The starting design is a 126-residue nanobody that sits against strands and neighbouring loops of its target, a Cupin 2 conserved barrel domain protein from Aminobacteriaceae.

Target sequence: MIICKDRQQKLKKDNPAGGTGSLHCLYAIPKGEGFSGSSFSMIGTMTLEPGASIGAHLHENDEECFVILSGEGLYEENDGTLHKVCAGDVTLTFRGERHGLSNTGKEPLVFIAMIVQ

Starting binder: QVQLQESGGGLVAAGGSLRLSCAASGNISNILMVGWYRQAPGKERELVASIYPRGATYYADSVKGRFTISRDNAKNTVYLAMASLKPEDTAVYYCAALEDNLDVIRRNDPSQYNYWGQGTQVTVSS

A model of the two together, with the target as the first chain:
Amino acid sequence: MIICKDRQQKLKKDNPAGGTGSLHCLYAIPKGEGFSGSSFSMIGTMTLEPGASIGAHLHENDEECFVILSGEGLYEENDGTLHKVCAGDVTLTFRGERHGLSNTGKEPLVFIAMIVQ
Amino acid sequence: QVQLQESGGGLVAAGGSLRLSCAASGNISNILMVGWYRQAPGKERELVASIYPRGATYYADSVKGRFTISRDNAKNTVYLAMASLKPEDTAVYYCAALEDNLDVIRRNDPSQYNYWGQGTQVTVSS
Repeated sequence: MIICKDRQQKLKKDNPAGGTGSLHCLYAIPKGEGFSGSSFSMIGTMTLEPGASIGAHLHENDEECFVILSGEGLYEENDGTLHKVCAGDVTLTFRGERHGLSNTGKEPLVFIAMIVQ
Repeated sequence: QVQLQESGGGLVAAGGSLRLSCAASGNISNILMVGWYRQAPGKERELVASIYPRGATYYADSVKGRFTISRDNAKNTVYLAMASLKPEDTAVYYCAALEDNLDVIRRNDPSQYNYWGQGTQVTVSS
């Protein structure tokens, strides 16, 4: 299956997970619109503008992956520690874990987000 | 070589508001994060809120929705607007700054912060 870019859903989230500013989402698979029998519950290309952030939040019943495509930021791990991330870095958040992401750089922070159940 | 000076503390009735200021001087070009800590009598210092140079913020759960951290880069000043104050908010409030020289940052670890103000007392009467 191919999901062409022009069929993907655009969404702007303000203060995502209690964060700052806005998250621009381009969903290949929007939340709640996963295919029958598939574990993919969300796939999207995400953009955080400089100074924006996704607040730390819990993934109780799913797992999330970020693949950083461009820019840099601070990633909050489950233990509350902050780690610098840049293009090429991959983050994993397992069931029962918390994470967050802040764009502390000068350029847009662009990443792929994937949730599986 | 950064110096921090807090102001704006005082006595306020429960439900009231205060605005704290943290004026920074010296070479602030390498500051990654400015935070407000508080220390109640007999307790450890706890992070209340923090702000990055470009405006991203963090709040402790105990103050979310009541406190707002902000900055004025032209004045090198960070503010903590405190609303709906409660007696449990009574503490000495400290401004702290963390330099951009660590690989792993623990915002709740006071030992990682390089610069501290002298503190300003906030007392909330019941």

Every structure and outcome here is computed, and none is measured. Numbering runs sequentially along each chain, following no antibody scheme.

In the binder's CDR1 and CDR2, Leu32 and Tyr52 rest on target Leu74, with Tyr52 also reaching target Thr104. Binder Arg54 lies against target Lys106, and binder Ala56 shares a backbone hydrogen bond with target Gly51. In CDR3, Val104, Ile105 and Arg106 lie along the target strand from Thr81 to His83, flanked by two salt bridges: binder Asp100 to target Lys84, and binder Arg107 to target Glu76.

Each step makes substitutions in the best binder so far, the incumbent, and is compared with it.

## Step 1: Leu32Tyr

Is Leu32Tyr, in CDR1, worth making?

Result: Probably not; binding is predicted to fall. The leucine makes a hydrophobic contact with target Leu74, whereas the tyrosine variant cannot be placed reliably on the target. A larger, more polar ring may fit poorly here. The starting design remains the incumbent.

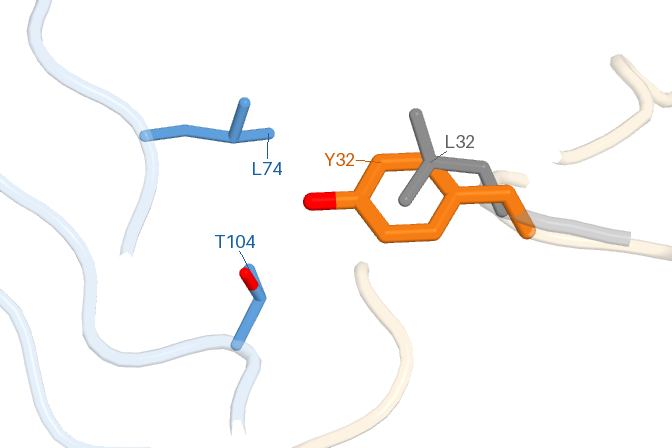
Leu32Tyr is overlaid on the earlier design's pose, with the old side chain gray, the new one orange, and target Leu74 and Thr104 blue. Throughout, dashed lines are the polar contacts of just the one model drawn; some don't hold up in repeat predictions, and the text doesn't count them.

## Step 2: Arg54Val and Asp100Glu

What is the likely effect of Arg54Val in CDR2 with Asp100Glu in CDR3?

Result: Likely a loss in predicted binding. Binder Arg54 hydrogen-bonds to the backbone of target Gly105, and binder Asp100 pairs with target Lys84. Glutamate keeps the charge on a longer arm, but the variant has no dependable pose, and either substitution could be responsible.

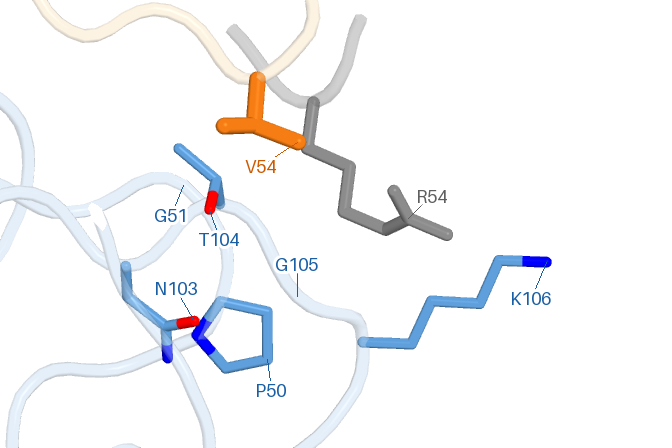
Arg54Val is shown near target Pro50, Gly51, Gly105 and Lys106.

## Step 3: Asp103Leu and Val104Glu

Are Asp103Leu and Val104Glu a favourable pair in CDR3?

Result: No, they are predicted to be unfavourable. Binder Asp103 only grazes the target, while binder Val104 rests on target Thr81 and His83. No convincing complex emerges afterwards. A charge in place of the valine may be costly, though that substitution is not tested alone.

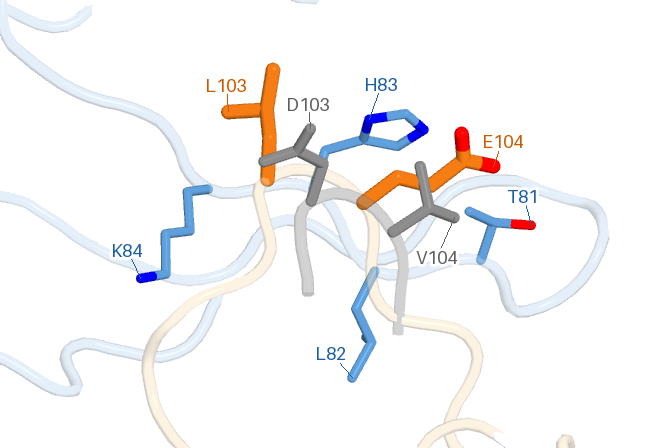
Val104Glu and Asp103Leu appear beside target Thr81, Leu82, His83 and Lys84.

## Step 4: Ile105Leu

Is Ile105Leu in CDR3 a help, a hindrance, or neither?

Result: A predicted hindrance. The isoleucine presses against target Leu82 and shares a backbone hydrogen bond with it. Leucine is the same size, yet leaves the pose uncertain. Isoleucine branches next to the backbone, which favours an extended chain and may support this pairing.

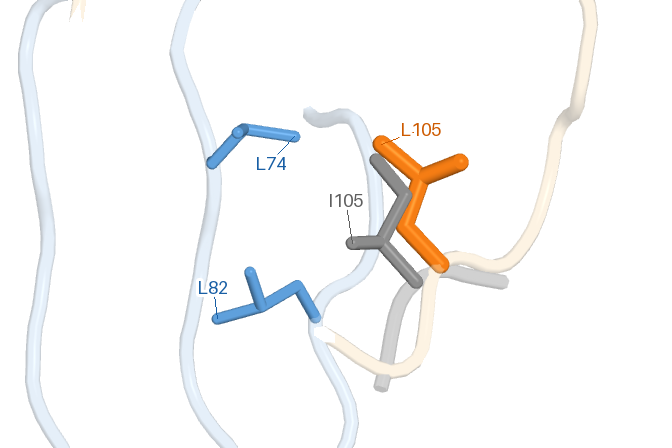
Ile105Leu is drawn with target Leu74 and Leu82.

## Step 5: Leu102Phe and Arg107Leu

Does binding get better or worse with Leu102Phe and Arg107Leu in CDR3?

Result: Worse, the prediction says. Binder Leu102 just brushes target Lys84, while binder Arg107 pairs with target Glu76 and leans on target Leu82. The variant finds no reliable placement. Losing the salt bridge is a plausible cause, though the phenylalanine may contribute.

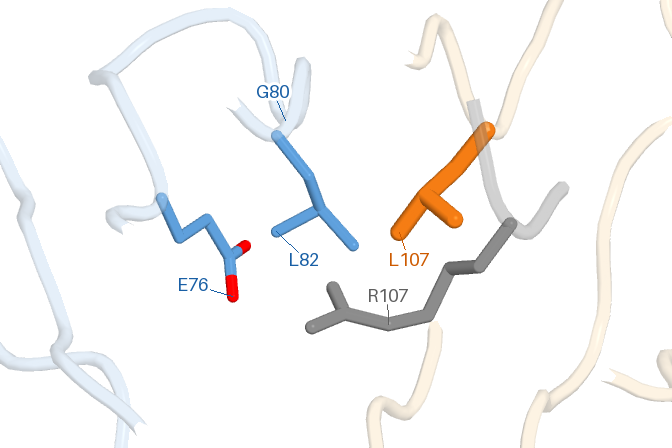
Arg107Leu is shown with target Glu76, Gly80 and Leu82.

## Step 6: Tyr52Gly

Is Tyr52Gly in CDR2 better than the incumbent, worse, or the same?

Result: Worse, as modelled. The tyrosine covers target Leu74 and Thr104. Glycine has no side chain to offer that surface, which may be why the variant lacks a well-defined pose.

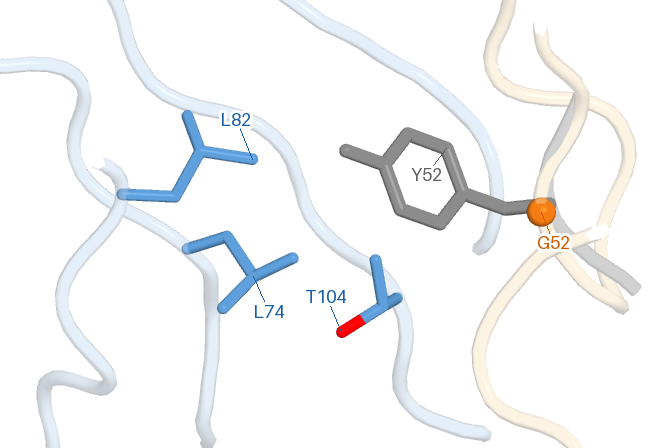
Tyr52Gly appears with target Leu74, Leu82 and Thr104.

## Step 7: Tyr52Leu

Is Tyr52Leu, at the same position, worth making?

Result: Probably, yes. A gain in binding is predicted. Leucine keeps the contact with target Leu74 and gives up target Thr104, while binder Arg54 now settles against target Gly51. A smaller hydrophobic side chain may preserve the useful packing and let the loop sit better. Tyr52Leu joins the incumbent.

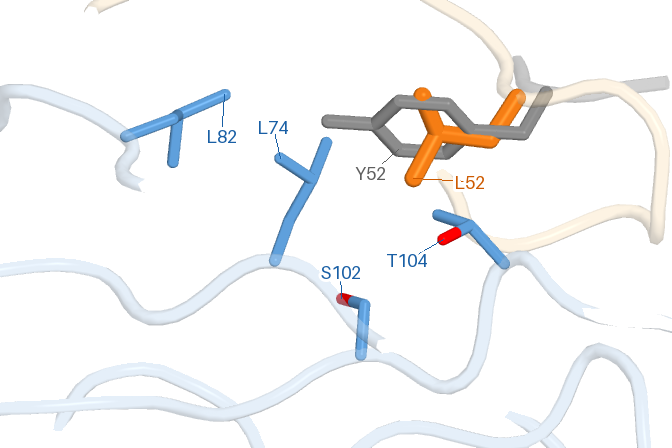
Tyr52Leu is drawn with target Leu74, Leu82, Ser102 and Thr104.

## Step 8: Arg54Leu and Val104Thr

What should we expect from Arg54Leu in CDR2 with Val104Thr in CDR3?

Result: A loss in predicted binding. The leucine retains the arginine's contacts with target Pro50 and Gly51, but not those with target Gly105 and Lys106. The threonine loses target Thr81, stays against target His83 and hydrogen-bonds to it. Further hydrogen bonds link binder Leu102 and Asp103 to target Lys84, and binder Arg106 to target Thr81. Given these gains, the contacts do not readily explain the loss.

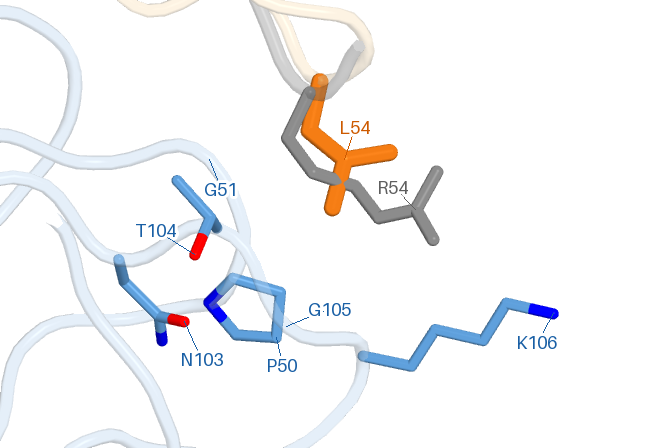
Arg54Leu is shown near target Pro50, Gly51, Gly105 and Lys106.

## Step 9: Gly55Leu

Is Gly55Leu a favourable change in CDR2?

Result: No, it is computed to be unfavourable. Both residues merely skim target Thr20 and Gly51. Elsewhere, binder Asp103 gains a backbone hydrogen bond with target Lys84, but binder Arg54 leaves target Lys106 and binder Arg106 leaves target Thr81. The cost may be indirect, through loop shape.

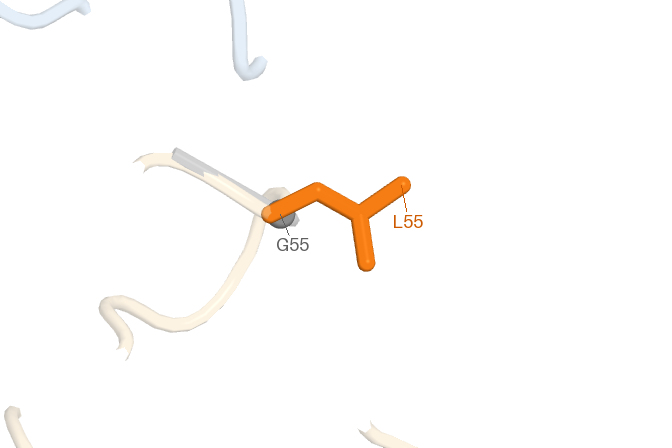
Gly55Leu is shown with no target residue near enough to draw.

## Step 10: Ile105Pro

What is the verdict on Ile105Pro in CDR3: help, hindrance, or neither?

Result: A large predicted hindrance. The isoleucine holds target Leu82 through both backbone and side chain, and with proline no trustworthy pose remains. Proline lacks an amide hydrogen and constrains the chain, so it probably disrupts the strand pairing.

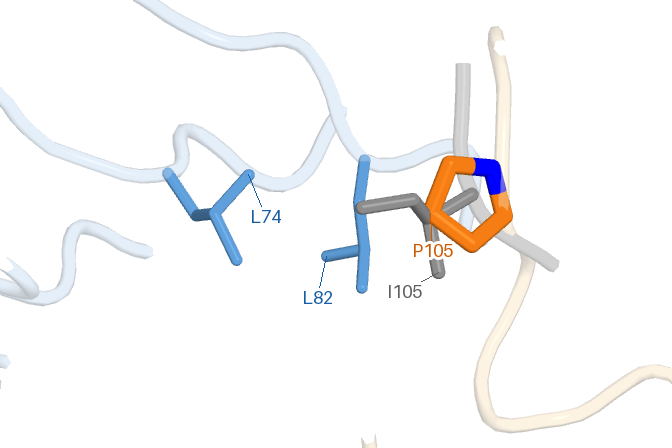
Ile105Pro appears beside target Leu74 and Leu82.

## Step 11: Arg107Gly

Does binding improve or decline with Arg107Gly in CDR3?

Result: It is expected to decline. Glycine can supply neither the salt bridge to target Glu76 nor the packing against target Leu82, and the binder's placement becomes uncertain. This single substitution suggests that the arginine matters in itself.

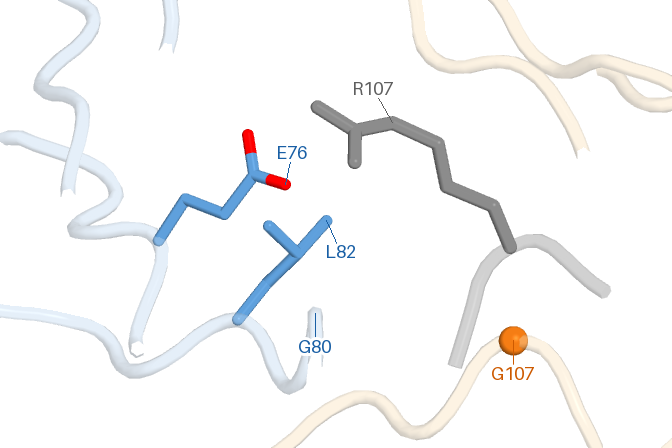
Arg107Gly is drawn with target Glu76, Gly80 and Leu82.

## Step 12: Arg107Phe

Is Arg107Phe better than the incumbent, worse, or the same?

Result: Far worse in predicted binding. A ring could in principle replace the arginine's contact with target Leu82, but it has no charge for target Glu76, and no credible complex is found. Bulk alone seems insufficient.

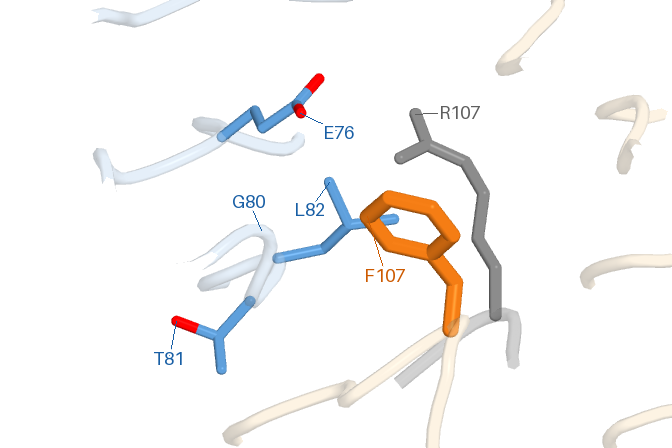
Arg107Phe is shown with target Glu76, Gly80, Thr81 and Leu82.

## Step 13: Arg107Ala

Is Arg107Ala worth making?

Result: Probably not; binding is predicted to fall sharply. Alanine lacks the arginine's charge for target Glu76 and its reach across target Leu82, and the pose is again unresolved. Since small and large neutral residues both lose, the missing salt bridge is the likeliest shared cause.

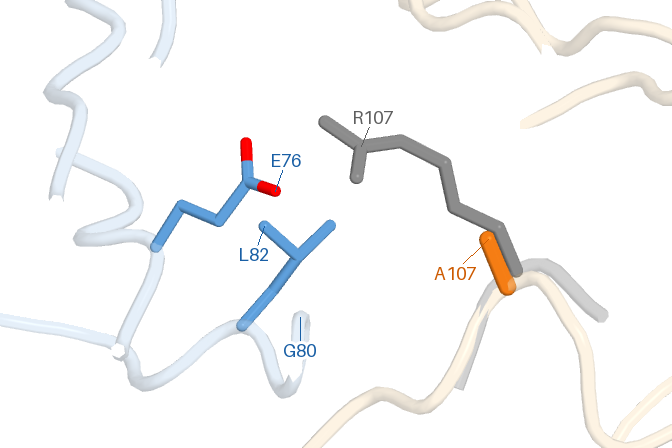
Arg107Ala appears with target Glu76, Gly80 and Leu82.

## Step 14: Arg54Gly

What is the likely effect of Arg54Gly in CDR2?

Result: A large gain in predicted binding. The arginine touches target Pro50, Gly51 and Lys106 and hydrogen-bonds to target Gly105, but it holds a positive charge close to that lysine. Glycine only grazes target Thr20 and Gly51.

Elsewhere, binder Leu32 gains packing against target Thr104, binder Asp103 pairs backbones with target Lys84, and binder Arg107 hydrogen-bonds to the backbone of target Gly80. Binder Val104 and Arg106 both lose target Thr81.

Relief of repulsion may help. Valine and leucine also remove the charge, however, and both lose, albeit alongside other substitutions, so glycine's size or flexibility may matter too. Arg54Gly joins Tyr52Leu in the incumbent.

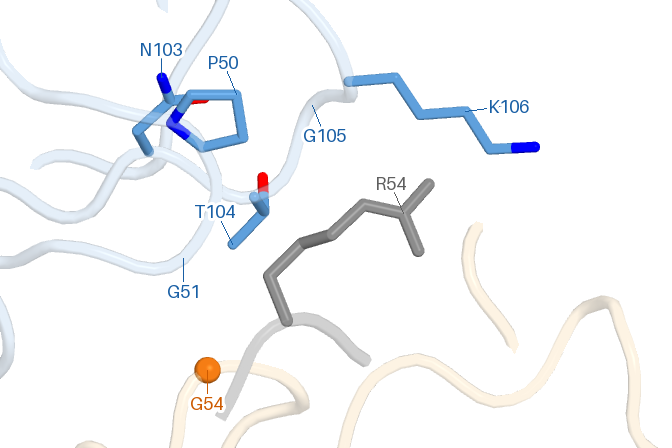
Arg54Gly is drawn near target Pro50, Gly51, Gly105 and Lys106.

## Step 15: Leu32Tyr and Arg107Asn

Are Leu32Tyr in CDR1 and Arg107Asn in CDR3 favourable together?

Result: No, they are predicted to be strongly unfavourable. The leucine rests on target Thr104, and the arginine engages target Glu76, Gly80 and Leu82. The variant cannot be positioned with confidence. Asparagine is polar but short and neutral, and Leu32Tyr already loses alone in step 1, so both may contribute.

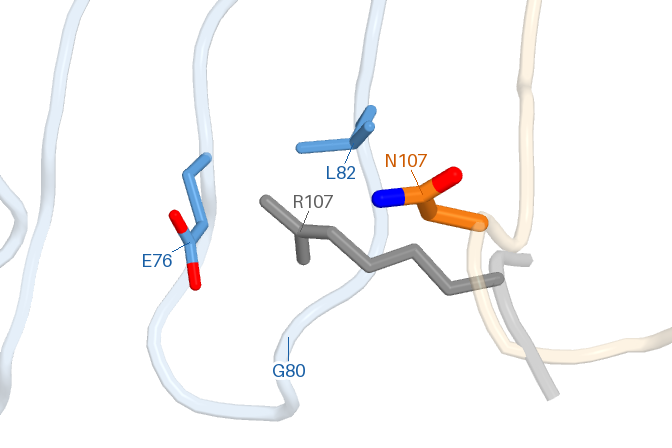
Arg107Asn is shown with target Glu76, Gly80 and Leu82.

## Step 16: Ile105Pro

On the present incumbent, is Ile105Pro a help, a hindrance, or neither?

Result: Again a large predicted hindrance. The isoleucine still packs and pairs backbones with target Leu82, and the proline variant again has no reliable pose. The change in CDR2 apparently does not make this contact dispensable.

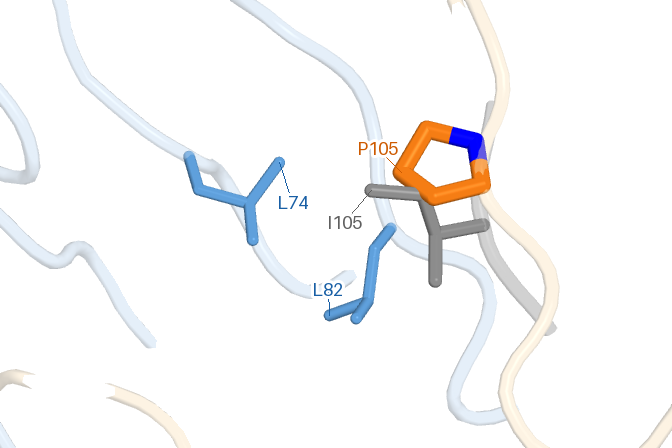
Ile105Pro is drawn beside target Leu74 and Leu82.

## Step 17: Thr57Ala and Asp103Asn

Does binding get better or worse with Thr57Ala in CDR2 and Asp103Asn in CDR3?

Result: Better, by prediction. Binder position 57 makes no lasting target contact before or after, and the asparagine keeps the aspartate's backbone hydrogen bond with target Lys84. The contacts do not explain the gain, and neither substitution can take the credit alone. Both join the incumbent.

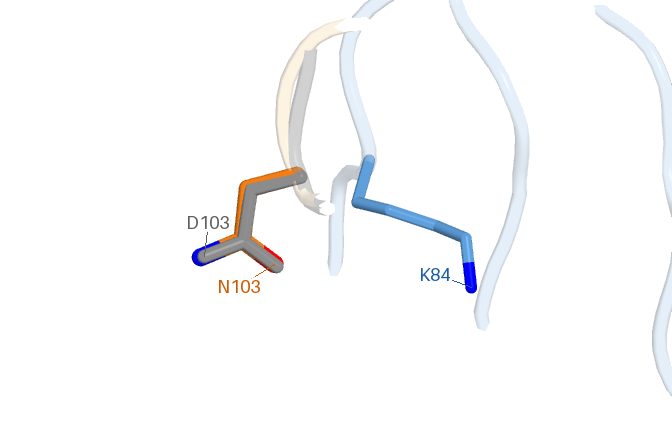
Asp103Asn appears beside target Lys84.

## The final design

The best design carries Tyr52Leu, Arg54Gly, Thr57Ala and Asp103Asn. It is predicted to bind far better than the start, with a confidently modelled interface.

Final binder: QVQLQESGGGLVAAGGSLRLSCAASGNISNILMVGWYRQAPGKERELVASILPGGAAYYADSVKGRFTISRDNAKNTVYLAMASLKPEDTAVYYCAALEDNLNVIRRNDPSQYNYWGQGTQVTVSS

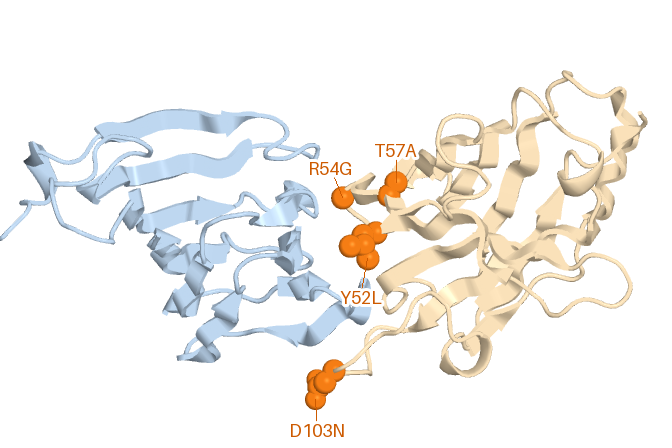
The whole final complex shows the target in pale blue and the binder in pale orange, with side chains that differ from the start as orange spheres.

## What this target wants

The predictions favour a CDR3 that pairs with the target's strand, backbone to backbone, from binder Asn103 to target Lys84 and from binder Ile105 to target Leu82. At binder position 105 they prefer isoleucine to leucine and strongly disfavour proline. At binder position 107 they favour a long, positive arginine reaching target Glu76, Gly80 and Leu82; every neutral replacement tried loses. Binder Asp100 supplies a negative charge for target Lys84, and binder Val104 a small hydrophobic contact with target His83, though neither is tested alone.

In the binder's other loops, the predictions favour medium-sized hydrophobic side chains, with Leu52 against target Leu74 and Leu32 against target Thr104. Tyrosine fares worse at both positions, as does glycine at 52. They also favour glycine at binder positions 54 and 55, avoiding bulk there and keeping positive charge away from target Lys106.